# Designing a nanobody against a DUF1993 protein

The target was a DUF1993 domain-containing protein from the Pseudomonas syringae group.

Target sequence: MRLSQSGYVMSISLYAASIPVFQQMLNALSDVLTKAEAYATEKKIQPPALLQARLFPDMLPFTRQVQIAVDFAKGASARLAGVEIPQYDDTETTFAELQALLAKTLAFIGSITPEQVRSTARKVSKSSCVPAPKRKRV

Starting nanobody, numbered sequentially along the chain: QVQLVESGGGLVQAGGSLRLSCAASRSDYILYLAGWYRQAPGKQRELVADIDLGGRTNYADSVKGRFTIARDNAKNTAYLQMNSLKPEDTAVYYCNAVLKGSRFTSLWGQGTQVTVSS

The predicted pose of the binder on its target:
Amino acid sequence: MRLSQSGYVMSISLYAASIPVFQQMLNALSDVLTKAEAYATEKKIQPPALLQARLFPDMLPFTRQVQIAVDFAKGASARLAGVEIPQYDDTETTFAELQALLAKTLAFIGSITPEQVRSTARKVSKSSCVPAPKRKRV
Amino acid sequence: QVQLVESGGGLVQAGGSLRLSCAASRSDYILYLAGWYRQAPGKQRELVADIDLGGRTNYADSVKGRFTIARDNAKNTAYLQMNSLKPEDTAVYYCNAVLKGSRFTSLWGQGTQVTVSS
Repeated sequence: MRLSQSGYVMSISLYAASIPVFQQMLNALSDVLTKAEAYATEKKIQPPALLQARLFPDMLPFTRQVQIAVDFAKGASARLAGVEIPQYDDTETTFAELQALLAKTLAFIGSITPEQVRSTARKVSKSSCVPAPKRKRV
Repeated sequence: QVQLVESGGGLVQAGGSLRLSCAASRSDYILYLAGWYRQAPGKQRELVADIDLGGRTNYADSVKGRFTIARDNAKNTAYLQMNSLKPEDTAVYYCNAVLKGSRFTSLWGQGTQVTVSS
């Protein structure tokens, strides 16, 4: 079993292995968006040309990749904390809107406390529940 | 280090009004998202309202029509106007904000007691 009988220790470790990691991930995406926007401005590229770009033919556009990463972080965090998953409308089309989406997500996951995760971890280790889906609004 | 500077709160009669404010302590940090959560004794902290950089707002159902959140981008400050206060609005109100300097930072204020007497 990945969770031990000393749920307090595992709950603290579970928080440290999740929420800060999601925060780091979301900030890394913000850095990429900032660099992409600076590049678009320097090269006089229209923002949709970069935001709708695909790295490979079978990959989703960059805007969708940001939205999916956000959905994963908020969904995983909500399940760890035992709270409702926020509903986002996935309507972002600009650099500014995507940065606002990242900020909104960071606010939500930053509201989660280690105690919320500890309480939920005790319930999960007793019930063997599966994690909540990371795409609640998909 | 950047901090949130909160003001407002206190004791008020039912039906009264209060205004809370929340600002970043440093001008090189942009207030991207700001909001208030509240926590009554024995209850979990709950979102009351938030506002993003573009002015989009979100409200808890329990405060819609009575509370208004707004921002002054020139002052890098958010405000919560609380009207028609009820005893059940009694709680500690915490500002929570996502600030951006070089990266996003999420911060909590120290909290402000709001007490609504009958």

All structures and outcomes here are computed predictions that have not been checked by experiment.

## The CDR3 loop

Round 1 set R103→Y against the starting design, and predicted binding strongly favored the start. The binder's R103 had rested against target N27 and formed a salt bridge with target D31. With tyrosine, no reliable pose emerged, possibly because a neutral ring could not replace that charge pairing.

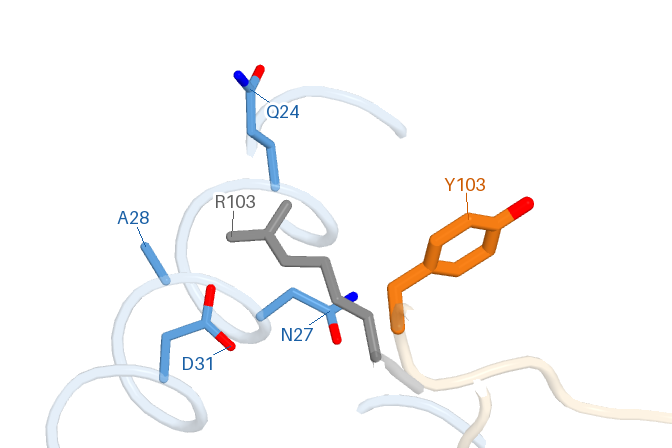
R103→Y near target Q24, N27, A28 and D31, with the old side chain in gray, the new one in orange and target residues in blue. Only one of the repeated predictions is pictured each time, with dashes for its possible hydrogen bonds; the description keeps to bonds found in a majority of the models.

In round 2, F104→S was predicted to leave the nanobody far less able to bind. The binder's F104 had packed against target S30, A103 and L106, with a backbone hydrogen bond to target N27. The variant could not be placed with confidence, suggesting that small, polar serine was a poor stand-in for the hydrophobic ring.

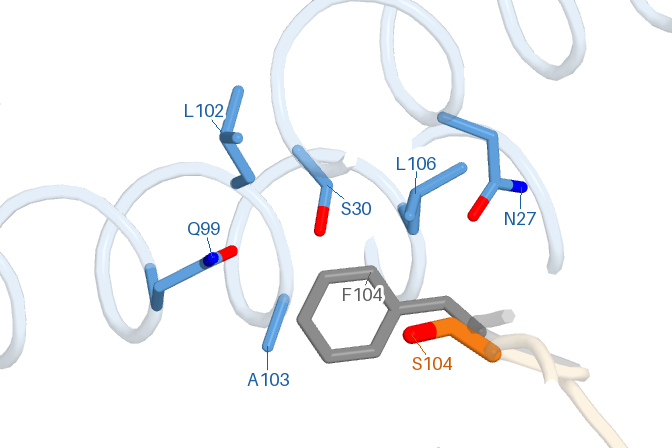
F104→S, overlaid on the earlier pose, with target N27, S30, A103 and L106.

## CDR2 and CDR1

In round 3, prediction placed N58→D above the starting design. Neither residue at this CDR2 position kept a steady contact with the target, so the contacts did not explain why a negative charge helped. The variant became the best design so far.

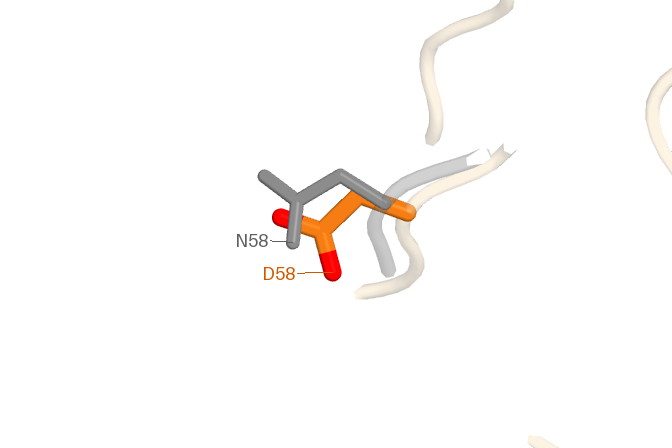
N58→D, with no target residue near enough to be drawn.

Round 4 compared Y32→R with the best design so far, which held a large advantage in predicted binding. Y32 in CDR1 had lain against target Q99 and A103, whereas arginine gave no dependable pose. A flexible, charged chain probably suited this patch of helix less well than a broad ring.

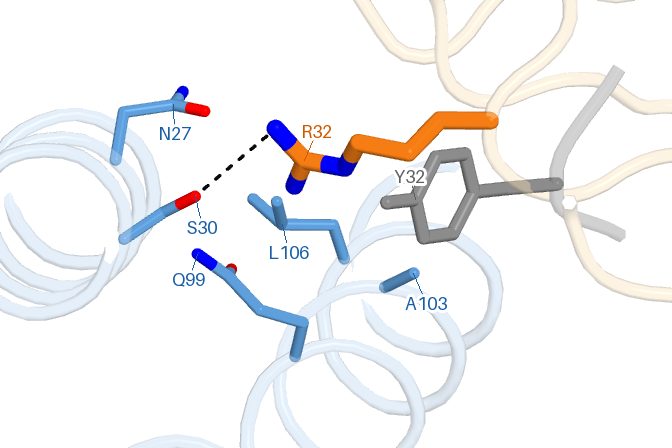
Y32→R with target N27, S30, Q99, A103 and L106.

In round 5, L33→Y was expected to make the nanobody much better able to bind. In the best design so far, L33 of CDR1 touched only target A107; tyrosine kept that contact and also reached target K104. Its longer, flat side chain plausibly covered more of these two residues, a helical turn apart. Y33 was carried forward with D58.

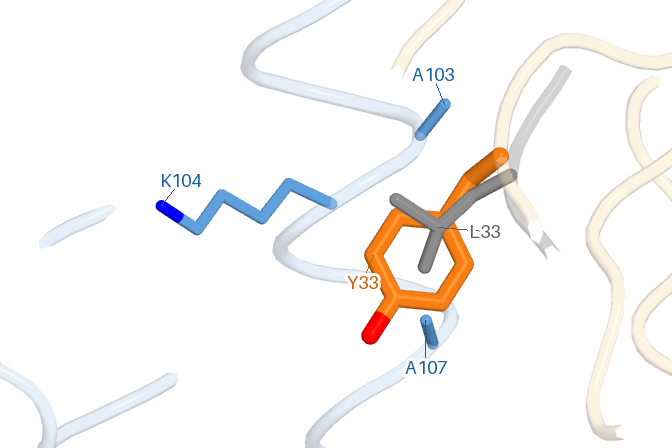
L33→Y beside target A103, K104 and A107.

## Side chains around target A103

In round 6, V98→M ranked below the best design so far in predicted binding. Like valine at this CDR3 position, methionine contacted target A103, L106 and A107. Elsewhere, binder R56 gained a salt bridge to target E92, but binder F104 lost its backbone hydrogen bond to target N27. The longer side chain may have disturbed the seating of the loop.

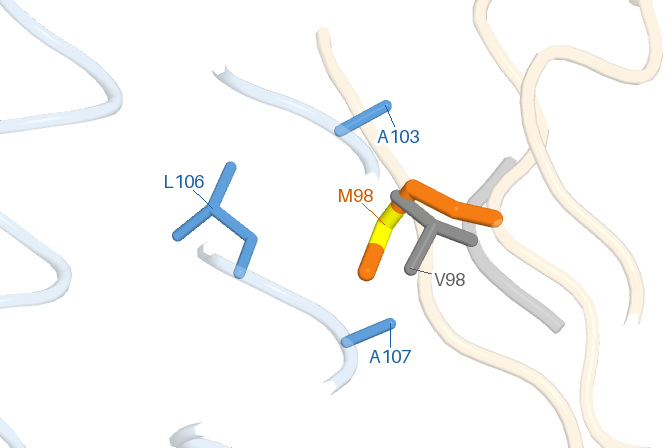
V98→M facing target A103, L106 and A107.

Round 7 tried V98→E, and the predicted advantage lay heavily with the best design so far. Glutamate met the same target residues as valine: A103, L106 and A107. All are nonpolar, so the likely cost was burying a charge without a partner.

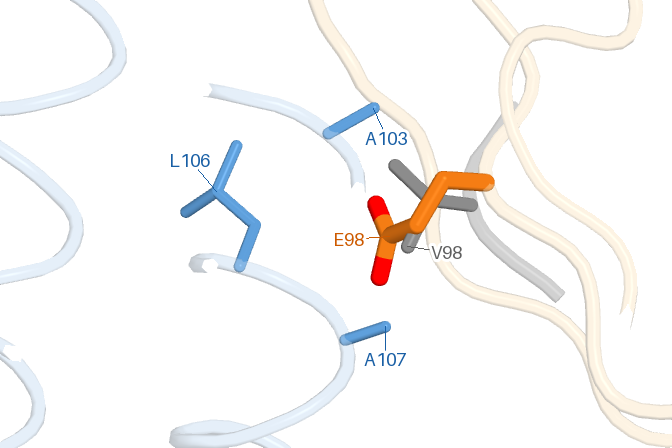
V98→E facing target A103, L106 and A107.

In round 8, Y32→V was modelled as binding much less well. Valine kept tyrosine's contact with target A103 but no longer reached target Q99, presumably because it was too short. A new hydrogen bond from the binder's framework residue W108 to the backbone of target G110 did not compensate.

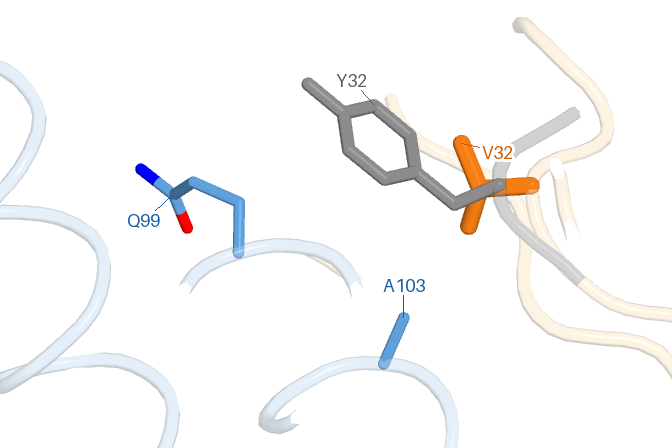
Y32→V next to target Q99 and A103.

In round 9, the prediction for F104→Y fell far below the best design so far. Tyrosine kept the backbone hydrogen bond to target N27 and the packing against target N27, S30 and L106. It added a hydrogen bond to target Q99 but lost target A103, while binder Y32 lost its own contact with Q99. Accommodating one hydroxyl apparently upset the packing of both rings.

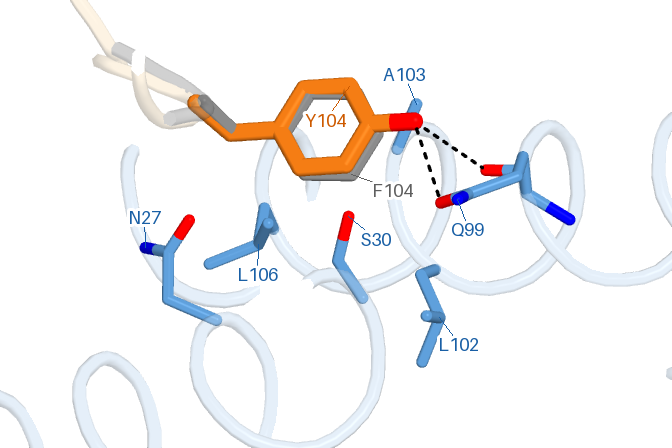
F104→Y among target N27, S30, Q99, A103 and L106.

## Binder positions 52 and 96

Round 10 weighed D52→N against the best design so far, and the variant was at a large disadvantage in predicted binding. D52 in CDR2 had only grazed target A100, while asparagine packed against it. The closer contact did not explain the result; losing the negative charge may have mattered.

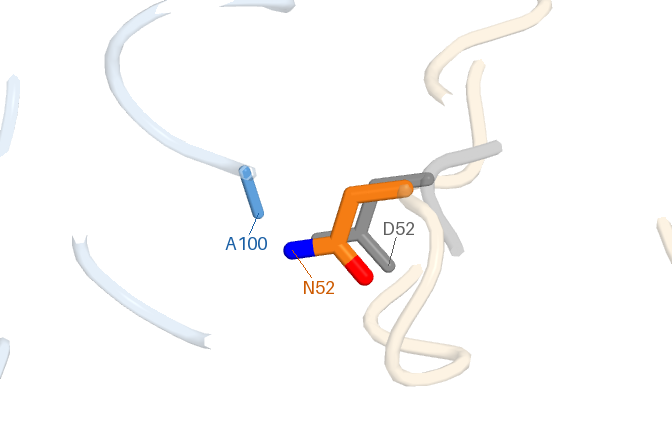
D52→N beside target A100.

In round 11, N96→Y was predicted to leave the nanobody better able to bind. N96 in CDR3 had scarcely reached target A107. Tyrosine lay against target A107, G110 and S111 and hydrogen-bonded to the backbone of A107 and S111. These small residues probably let a large ring approach the helix closely. Although binder Y33 lost contact with target K104, and binder W108 with target S111, Y96 was kept alongside Y33 and D58.

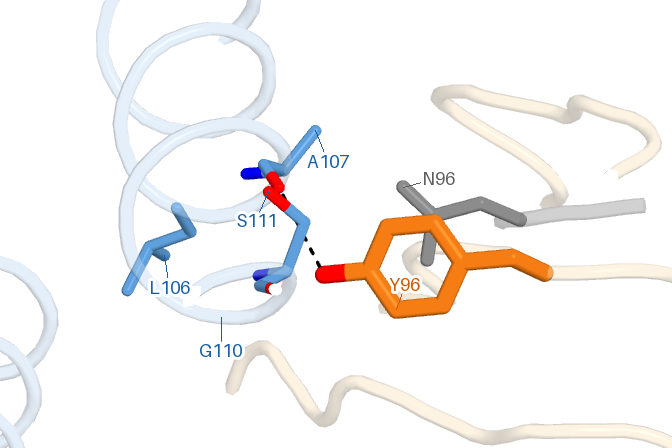
N96→Y with target L106, A107, G110 and S111.

In round 12, modelling put D52→L far below the best design so far. Aspartate had no steady target contact in that design, whereas leucine leaned on target K104. As with asparagine, added contact came with a poorer result, hinting that aspartate's charge or its influence on loop shape mattered more.

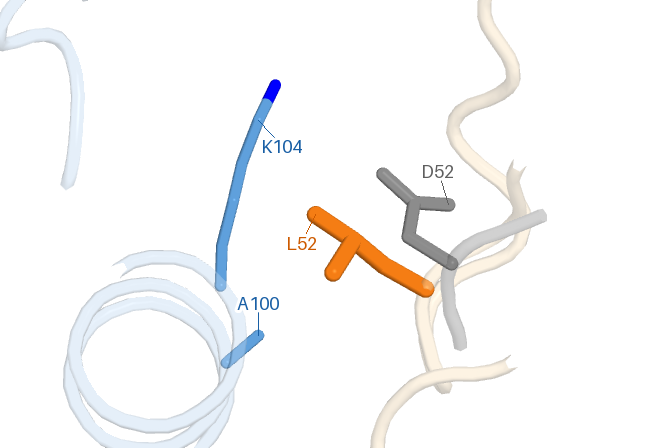
D52→L near target A100 and K104.

## CDR3 against the target helices

Round 13 tested F104→L, and predicted binding favored the best design so far by a wide margin. Leucine touched target Q99 in place of phenylalanine's partners, target N27, S30, A103 and L106, and the pose shifted. New contacts appeared, including a salt bridge from binder D50 to target K104, but binder Y32 lost target A103 and binder Y96 lost its hydrogen bond to target A107. Hydrophobicity alone seemed insufficient here.

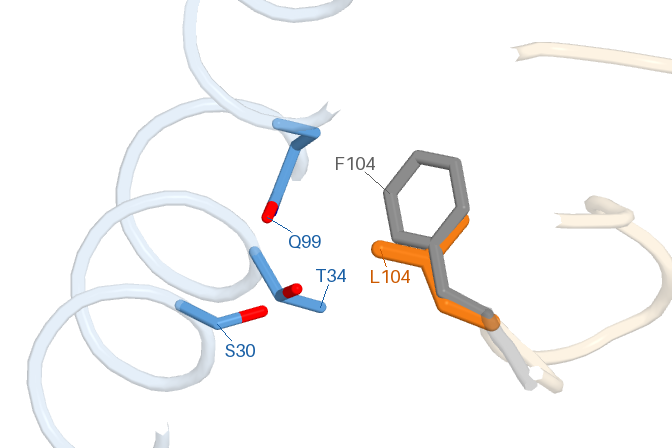
F104→L with target S30, T34 and Q99, the old binder overlaid on the new pose.

In round 14, F104→H was expected to leave the nanobody far less able to bind. The binder took a different pose, where histidine hydrogen-bonded to target S30 and T34 and rested on target Q99. Its smaller, polar ring was probably a poor match for target A103 and L106, which phenylalanine had covered.

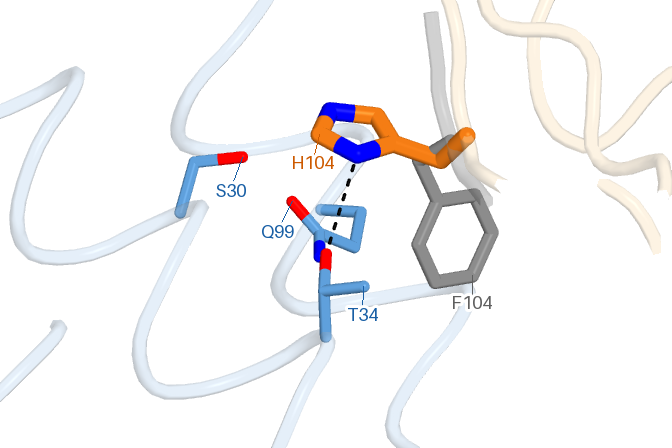
F104→H with target S30, T34 and Q99, the old binder overlaid on the new pose.

In round 15, F104→M came out far below the best design so far in predicted binding. The pose again differed, and phenylalanine's contacts gave way to packing against target Q99. Methionine is hydrophobic but flexible; taken together, the substitutions here suggested a need for a rigid, wholly nonpolar ring.

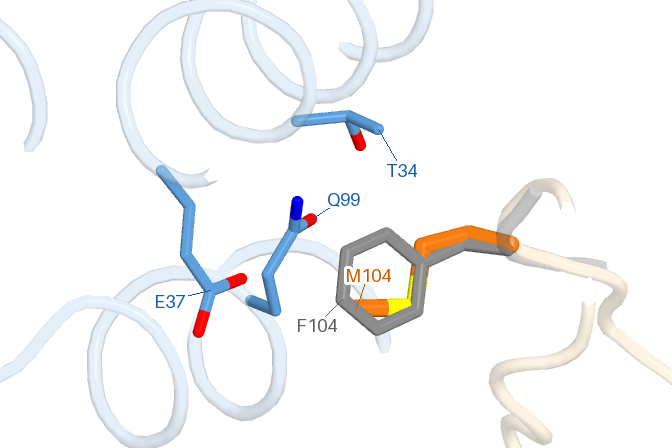
F104→M with target T34, E37 and Q99, the old binder overlaid on the new pose.

Round 16 set V98→P against the best design so far, which kept a large predicted advantage. Proline added target L106 to valine's contacts with target A103 and A107, and gains elsewhere included a salt bridge from binder R56 to target D89. However, binder Y32 lost target A103, and binder Y96 lost both target G110 and its hydrogen bond to target S111. Proline restricts the backbone and lacks an amide hydrogen, so it may have distorted the base of CDR3.

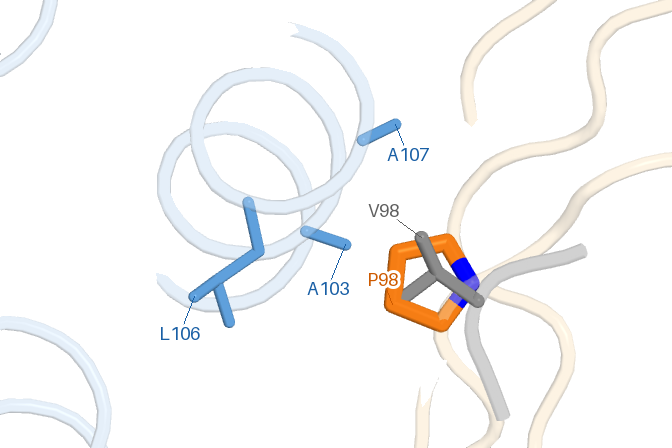
V98→P facing target A103, L106 and A107.

In round 17, V98→M, now in the presence of Y96, was again predicted to weaken binding. The pose shifted, with methionine touching target Q99 and A103 rather than A103 and A107. Binder Y32 moved onto target A96, binder Y33 moved onto target A100 and A103, and binder Y96 lost its hydrogen bond to target A107. Once more, the extra length seemed to unsettle neighboring contacts.

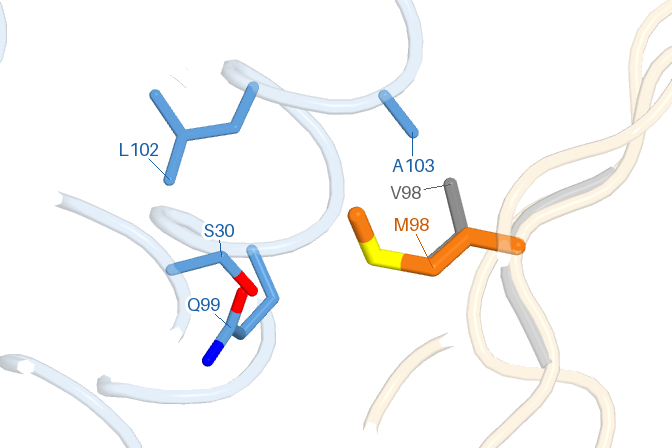
V98→M with target S30, Q99, L102 and A103, the old binder overlaid on the new pose.

## The interface as a whole

The best design overall was L33→Y + N58→D + N96→Y. Its interface was modelled with confidence, and it was predicted to bind far better than the start.

Final sequence: QVQLVESGGGLVQAGGSLRLSCAASRSDYILYYAGWYRQAPGKQRELVADIDLGGRTDYADSVKGRFTIARDNAKNTAYLQMNSLKPEDTAVYYCYAVLKGSRFTSLWGQGTQVTVSS

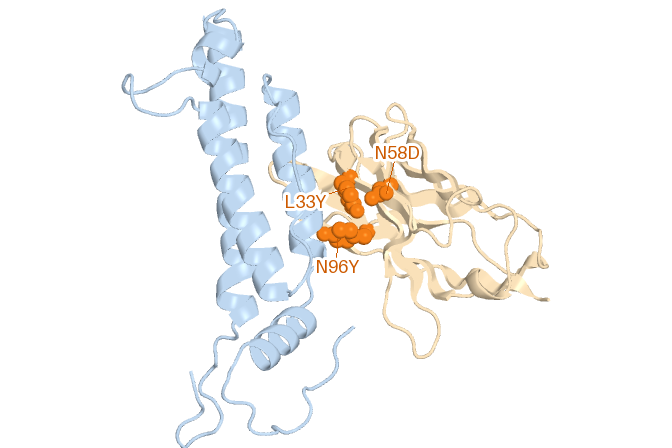
The final complex, with the target in pale blue, the binder in pale orange and the side chains changed from the start as orange spheres.

The predictions favored aromatic and compact nonpolar side chains along the target's helical face from Q99 to S111. Binder Y32 covered target Q99, A100 and A103; binder Y33 met target A107; and binder Y96 lay over target A107, G110 and S111, hydrogen-bonding to the backbone. A small, branched valine suited binder position 98, opposite target A103 and A107.

Phenylalanine was favored at binder position 104, where it spanned from target A103 and L106 to target N27 and S30. Beside it, the binder's positively charged R103 paired with target D31. Aspartate was preferred at binder positions 52 and 58, for reasons the contacts did not reveal.

On the binder, the predictions argued against replacing Y32, R103 or F104, neutralizing D52, or putting a longer side chain, a negative charge or proline at position 98. Above all, they disfavored gaining new contacts at the cost of moving Y32 and F104 off their target partners.